Sequence variants of a minibinder against GTP cyclohydrolase MptA

The target is GTP cyclohydrolase MptA from Euryarchaeota.

Target sequence: MINTQDELPKHPLKLERVGIKNLKTLIRIDRNHKEYRHIPRINIFMDLEEDKKGVHMSRFIESITEILEDEVQMNHKSLEQIGKHILEKLKIKHSYLSAEIEFQSEIPIYELTPVSKKDTIEVHDIKVKLNNNNGSWIKVLEASVIGNTACPHALAVNKKGTHIQRAVGTLRIETDFDNEIDLEEMVNVIENSFSAKVYTLLKTEDESFVVDKMYENPFFVEDVCRNILSISSKKFKRSKIHAECLSHESIHRHDVFAEGAVET

Starting binder sequence: MSKEEELRYIRDAAIAIAFKAQDRLAYALEYFWDANEGEPKKIENYLEQILEDGPLTPDDKAEFKALIDRHKRINS

Co-folded model of the target and the binder:
Amino acid sequence: MINTQDELPKHPLKLERVGIKNLKTLIRIDRNHKEYRHIPRINIFMDLEEDKKGVHMSRFIESITEILEDEVQMNHKSLEQIGKHILEKLKIKHSYLSAEIEFQSEIPIYELTPVSKKDTIEVHDIKVKLNNNNGSWIKVLEASVIGNTACPHALAVNKKGTHIQRAVGTLRIETDFDNEIDLEEMVNVIENSFSAKVYTLLKTEDESFVVDKMYENPFFVEDVCRNILSISSKKFKRSKIHAECLSHESIHRHDVFAEGAVET
Amino acid sequence: MSKEEELRYIRDAAIAIAFKAQDRLAYALEYFWDANEGEPKKIENYLEQILEDGPLTPDDKAEFKALIDRHKRINS
């Protein structure tokens, strides 16, 4: 059999990232004594030496497919663990110097509505990225949560109320792989940074409660961002922490935005 | 159609209706249903909650109600 992997490419240049994008598959995660079934969007990349050709990529894709077939049959404790397992198996089959995997997924959080105490699930966007750079493992965890704000300025000058708008808070944490960071805790930090949480399903008494919370906690977009950073910096150590908030201002034609970072 | 096949149909149809209204609602229903397989009363209560409180159009509510009624019959 001719090994075409050793043929020189027409242009022998090192490539920093080769791989697959937008792979979707079912992954099972056991967390807090519950099984979560995720269908993440997965990106996987590795470096490619200047003396390798694209036939190597076909074997790379085949290897990823085989690895994922095995991983689908297993339950894992986290996306980080399955991602590391995938990259480790990939290194055995392919000798990379650096590789990365990113999961774009959701996290469902089981809750009760605030007054009627009905079961509800709130589903939030998450991203989990791992980098293995020559044995140095770094992870980046991100959660994006929808909430609301009640404008403090309009509230101070208007007896009838204030304008209220939807906002998206994003918390991103970069840290060593072995530093355990709880995605659900990240969501909770963001949720508690808004004027009020939002819910998928509410009864009238629940809606009244949310309105009361908004008026009790008026915040500008920058207040939400500062709340995320302040709470995060106390809860998450040995981390590079980035937060942002985008507010869809209900009385303006434009959005407003704040972001910041802190290291702990 | 077996009971198992009919339940799968009801699940997928309910999720599709929820998705027409709001993708977050569909995700919530999917996760709730799958986490509570074997507890049909919990699933029924959640479906009723979606019907009553969810952002379904009148036509979608009618279709969703029919699915709830099927679920009740198959699990009675």

Every structure and outcome here reflects how a prediction model sees the interface, and none comes from a laboratory measurement.

Q: The starting binder is our first parent, the design a mutant has to beat. Its Tyr46, on helix 3, rests against the target's Leu201. Should Y46S be avoided?

A: Yes, predicted binding drops, and we keep the parent. Serine replaces a broad ring with a small polar group, but the mutant cannot be placed reliably on the target, so the cause remains open.

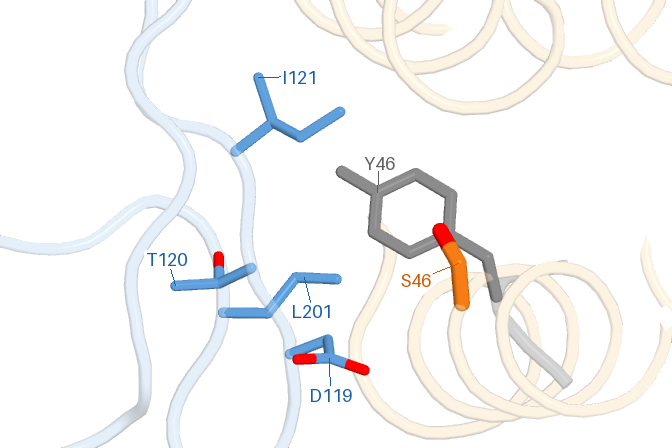
Y46S beside target Asp119, Thr120, Ile121 and Leu201, with the old side chain in gray, the new one in orange and target residues in blue. Only one of the repeated predictions is pictured each time, with dashes for its possible hydrogen bonds; the discussion ignores those that don't recur across predictions.

Q: On the binder's helix 2, Tyr31 hydrogen-bonds to target Glu106 and lies against Pro108 and Val123. Should we expect Y31M to leave binding intact, or change it?

A: Change it for the worse, according to the prediction, so tyrosine stays. No dependable bound arrangement emerges. Methionine is hydrophobic, but it has neither a flat ring nor a hydroxyl to offer Glu106, and either loss could matter.

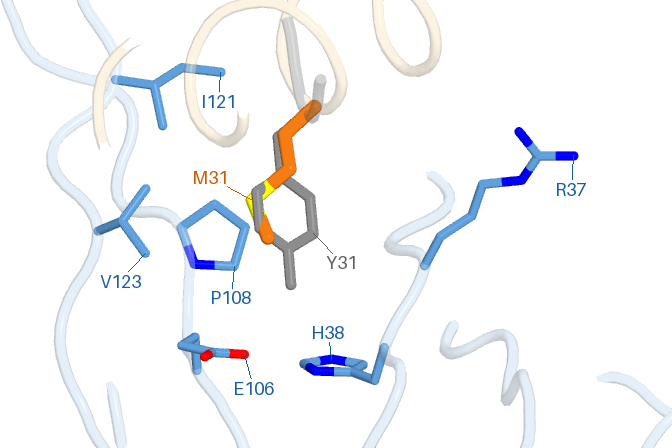
Y31M with target residues including Glu106, Pro108 and Val123.

Q: Return to the binder's Tyr46 and its contact with target Leu201. How is predicted binding affected by Y46N?

A: It isn't, really, and the parent stays. Asn46 only grazes target Asp119. Elsewhere, binder Tyr31 takes over from Ala28 in touching target Ile121, binder Ala35 meets target Tyr36, and binder Gln49 loses its hydrogen bond to the target's Asp119 backbone. These shifts may offset the missing ring, which is evidently not indispensable.

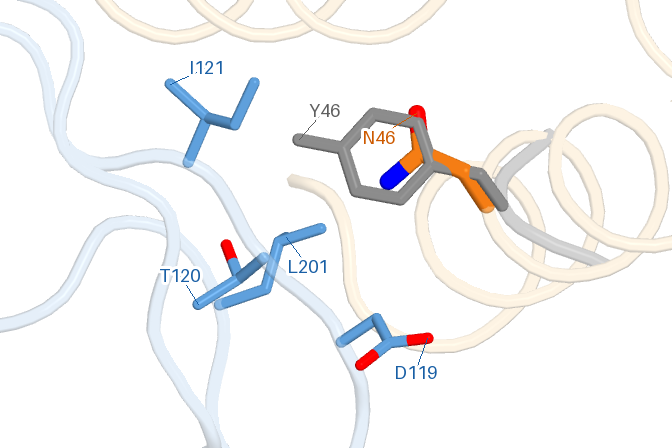
Y46N near target Asp119, Thr120, Ile121 and Leu201.

Q: Leu25, on helix 2 of the binder, nestles against Thr200 and Leu201 in a target loop. Would L25K make the binder better?

A: Probably not; it looks worse in the prediction, and leucine is retained. The mutant's position on the target is uncertain. A likely explanation is that lysine brings a charge, which prefers water, to a spot suited to a branched hydrocarbon.

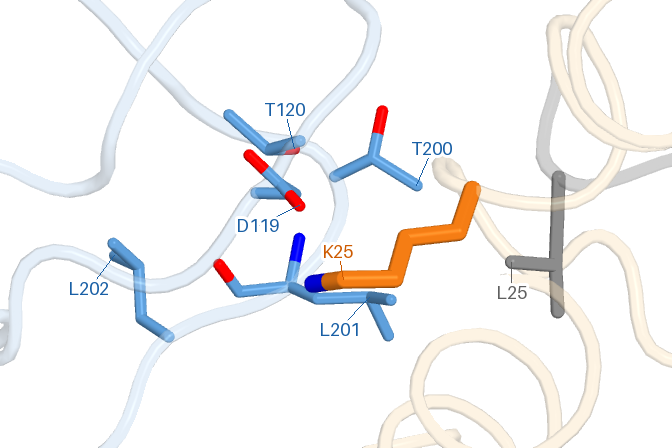
L25K laid onto the parent's pose, near target Thr200, Leu201 and Leu202.

Q: Further along helix 2, the binder's Phe32 sits against target Tyr110 and Ile121. Should F32I be avoided?

A: Yes, modelled binding weakens, so we keep phenylalanine. There is no trustworthy complex to inspect. Both side chains are hydrophobic, which points to shape: the shorter, branched isoleucine probably cannot span the two target residues as the ring does.

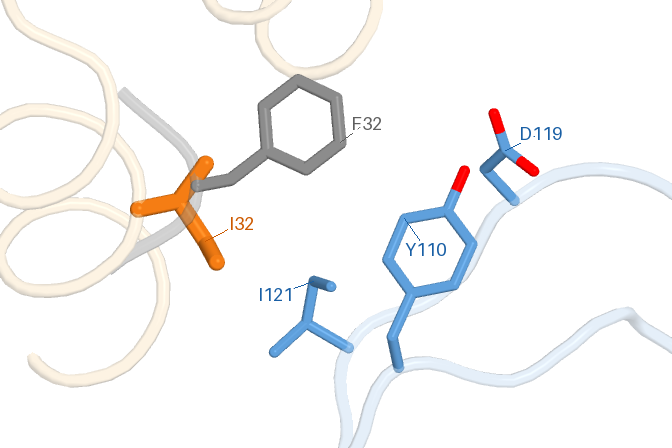
F32I with target Tyr110, Asp119 and Ile121.

Q: The binder's Ala28, also on helix 2, touches target Ile121. Should we expect A28L to preserve binding, or change it?

A: The prediction is a change for the worse, and alanine stays. The mutant finds no convincing placement. Leucine may be too bulky for the space between the helix and the target strand, and extra hydrophobic surface helps only where it fits.

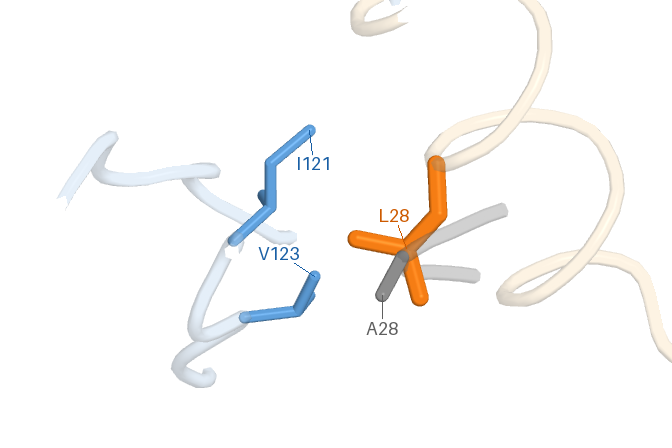
A28L beside target Ile121 and Val123.

Q: Next door on helix 2, the binder's Tyr27 leans on target Val123. How is predicted binding affected by Y27K?

A: Positively, and by a wide margin, so this mutant becomes the parent. Lys27 lies against target Glu106 and forms a salt bridge with it. Binder Tyr31, Phe32 and Ala35 gain contacts with target Ile121, Asp119 and Tyr36, respectively. Meanwhile, binder Ala28 leaves Ile121, and binder Gln49 loses its bond to the Asp119 backbone.

Most of those surrounding shifts also appear with the neutral Y46N, making the new charge pair the likeliest source of the gain. Compare L25K: the value of a lysine seems to depend on having an acidic partner within reach.

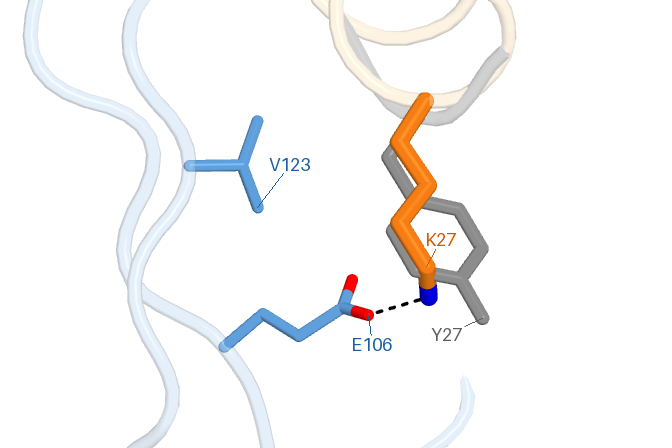
Y27K with target Glu106 and Val123.

Q: In this parent, binder Tyr31 hydrogen-bonds to target His38 and Glu106, and fits against both as well as Pro108, Ile121 and Val123. Would Y31N improve the binder?

A: Probably not; the computed result is far worse, and the parent stands. No reliable binding geometry is found. Asparagine can make hydrogen bonds, but it is probably too short to reach the same partners and too polar to replace the ring's packing.

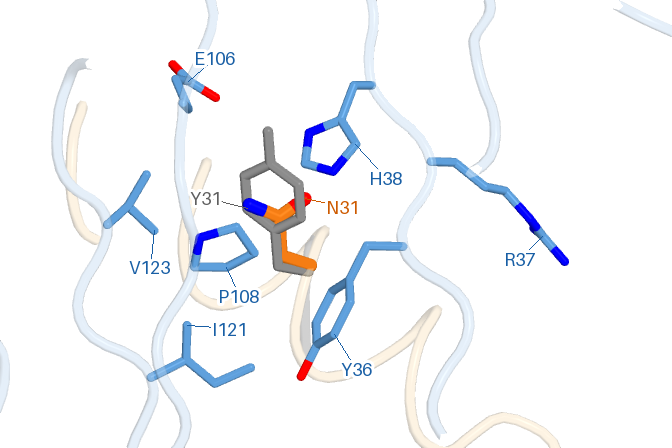
Y31N laid onto the parent's pose, among target His38, Glu106, Pro108, Ile121 and Val123.

Q: Near the end of helix 2, binder Ala35 touches target Lys34 and Tyr36. Should A35L be avoided?

A: Not necessarily; it is predicted to be neutral, though it is not carried forward. Leucine touches the same two residues. Binder Asn36 loses a hydrogen bond to target Lys34, while binder Lys42 no longer sits near that like charge. The lost bond and the eased repulsion may roughly cancel.

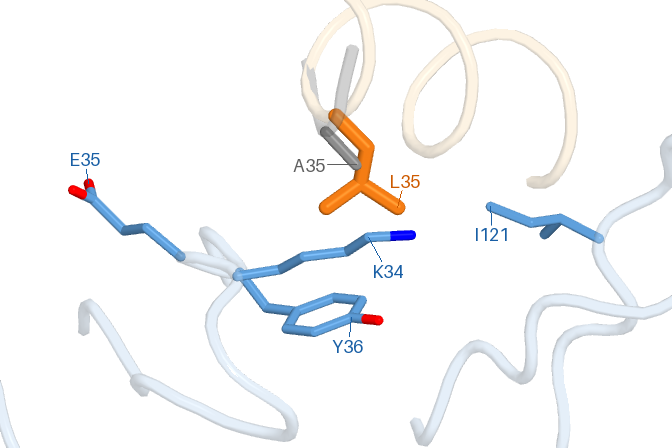
A35L near target Lys34, Glu35, Tyr36 and Ile121.

Q: Back on helix 3, binder Tyr46 still rests on target Leu201. Should we expect Y46F to leave binding as it is, or change it?

A: Change it for the better, the model suggests, and Y46F joins Y27K in the parent. Phe46 keeps the Leu201 contact and adds target Thr120. Only a hydroxyl has been removed, so the less polar ring presumably settles more comfortably against this patch.

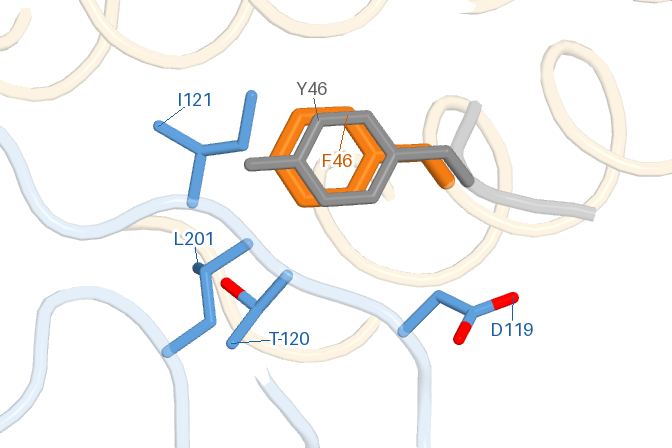
Y46F beside target Asp119, Thr120, Ile121 and Leu201.

Q: The binder's Asp34, on helix 2, lies against target Arg37 and makes a salt bridge with it. How does D34Q affect predicted binding?

A: Positively, and the parent takes on D34Q too. Gln34 still touches Arg37 but now hydrogen-bonds to its backbone. Binder Tyr31 gains contact with target Tyr36, and binder Ala35 makes a backbone hydrogen bond to target Lys34. That lysine loses its bond to binder Asn36 and its closeness to binder Lys42, while binder Arg11 comes near the like-charged target Arg37.

Glutamine's extra length may permit a fit worth more than the lost salt bridge, since exposed charge pairs often contribute little.

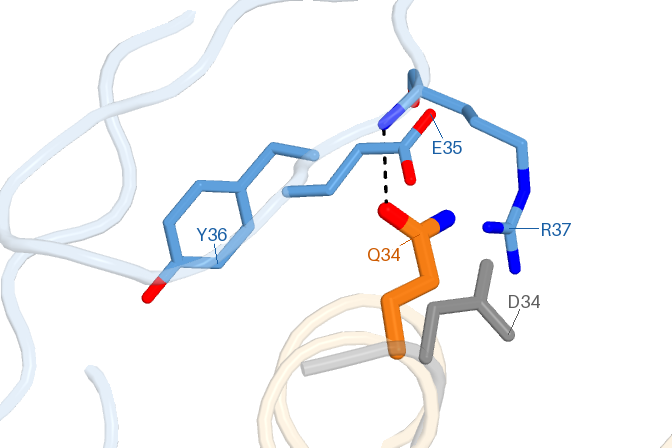
D34Q with target Glu35, Tyr36 and Arg37.

Q: The binder's Phe46 now lies across target Thr120 and Leu201. Should F46S be avoided?

A: Yes, computed binding falls, so phenylalanine remains. Ser46 makes no lasting contact with the target. Binder Lys27, Phe32 and Gln49 also lose their packing against target Val123, Thr120 and Lys118, respectively. The ring may help seat its neighbors, though the contacts do not explain why asparagine was tolerated earlier and serine is not.

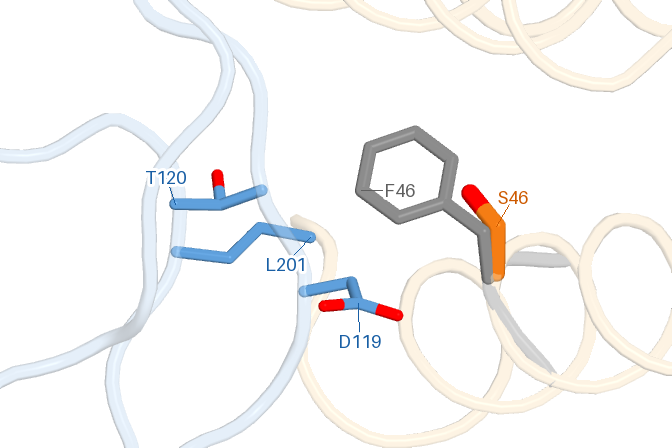
F46S near target Asp119, Thr120 and Leu201.

Q: Binder Ala35 now touches target Lys34, Tyr36 and Tyr110, with a backbone hydrogen bond to Lys34. Should we expect A35F to leave binding intact, or alter it?

A: Alter it for the worse, in the prediction, and we keep alanine. Phe35 retains the backbone bond and contacts target Tyr36, Pro108, Tyr110 and Ile121. However, binder Tyr31 loses its contact with target Tyr36 and its hydrogen bond to His38. The new ring probably competes for space that Tyr31 uses better.

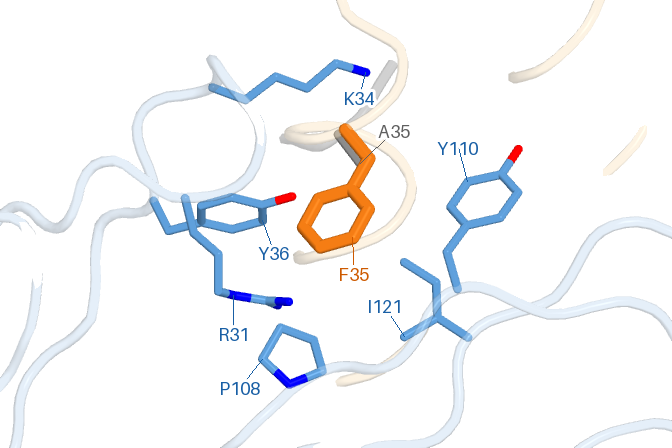
A35F among target Lys34, Tyr36, Pro108, Tyr110 and Ile121.

Q: Binder Tyr31 is surrounded by target Tyr36, His38, Glu106, Pro108, Ile121 and Val123, and hydrogen-bonds to His38 and Glu106. Would Y31H make the binder better?

A: Probably not; it is predicted to be far worse, and tyrosine stays. The model cannot settle on a bound position. Histidine is aromatic and can form hydrogen bonds, but its smaller, more polar ring probably cannot both fill the site and reach those partners.

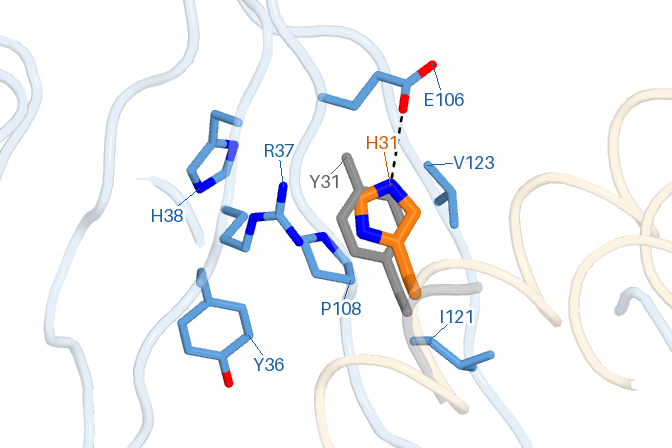
Y31H with target Tyr36, His38, Glu106, Pro108, Ile121 and Val123.

Q: Consider binder Ala35 again, against target Lys34, Tyr36 and Tyr110. How is modelled binding affected by A35D?

A: Negatively, and severely, so the parent is unchanged. Asp35 holds only Tyr110, to which it hydrogen-bonds. Binder Gln49 regains its bond to the target's Asp119 backbone, but binder Tyr31 loses target Tyr36 and all contact with His38. Placing a carboxylate among aromatic residues is probably costly, and the new bonds apparently cannot make up for that or for disturbing Tyr31.

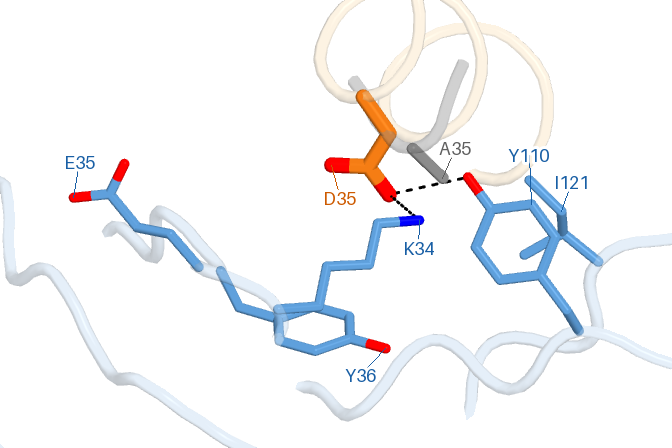
A35D near target Lys34, Glu35, Tyr36, Tyr110 and Ile121.

Q: Binder Gln34 lies along target Arg37 and hydrogen-bonds to its backbone. Would Q34V give us a better binder?

A: Probably not; predicted binding looks weaker, and glutamine is kept. Val34 still touches Arg37, but its side chain cannot form the hydrogen bond. That loss is the likely cause, even though binder Arg11 is no longer close to the like charge of target Arg37.

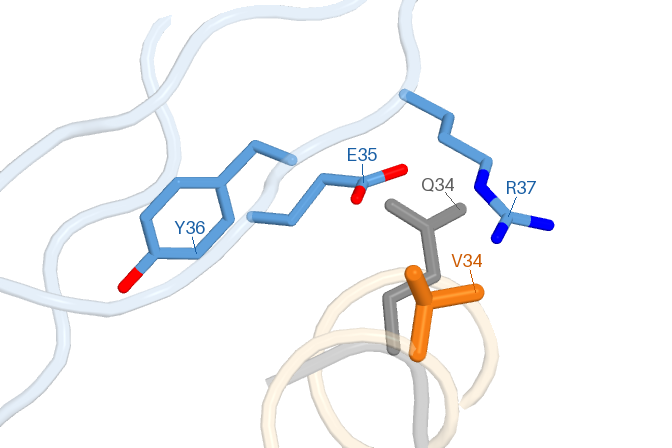
Q34V beside target Glu35, Tyr36 and Arg37.

The best design overall carries Y27K, D34Q and Y46F. It is predicted to bind far better than the starting binder, and its interface is modelled with confidence.

Final binder sequence: MSKEEELRYIRDAAIAIAFKAQDRLAKALEYFWQANEGEPKKIENFLEQILEDGPLTPDDKAEFKALIDRHKRINS

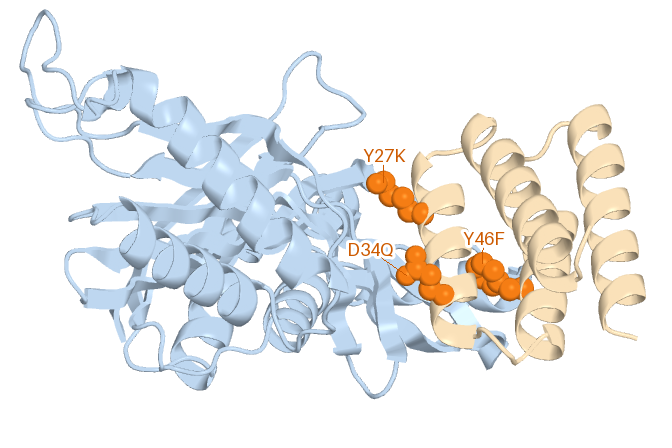
The whole final complex, with the target in pale blue, the binder in pale orange and the side chains that differ from the start as orange spheres.

What does this target want from a binder? The predictions favor a helix laid against the target's strands and centered on binder Tyr31, whose ring packs broadly while its hydroxyl reaches target His38 and Glu106. Around it, they favor lysine at 27 to pair with target Glu106, phenylalanine at 32 against target Tyr110 and Ile121, and glutamine at 34 to bond with the backbone of target Arg37.

At the target loop around Leu201, the preferred binder residues are the nonpolar Leu25 and Phe46. The final model also has salt bridges from binder Arg24 to target Asp125, binder Glu37 to target Arg37, and binder Glu52 and Asp53 to target Lys203, although no mutant tests their worth.

The predictions disfavor methionine, asparagine or histidine at binder position 31, as well as lysine at 25, isoleucine at 32, valine at 34 and serine at 46. Alanine is the safest choice seen at 28 and 35. Leucine fares worse at 28 and is merely tolerated at 35, where phenylalanine and especially aspartate appear to make their own contacts at the expense of Tyr31.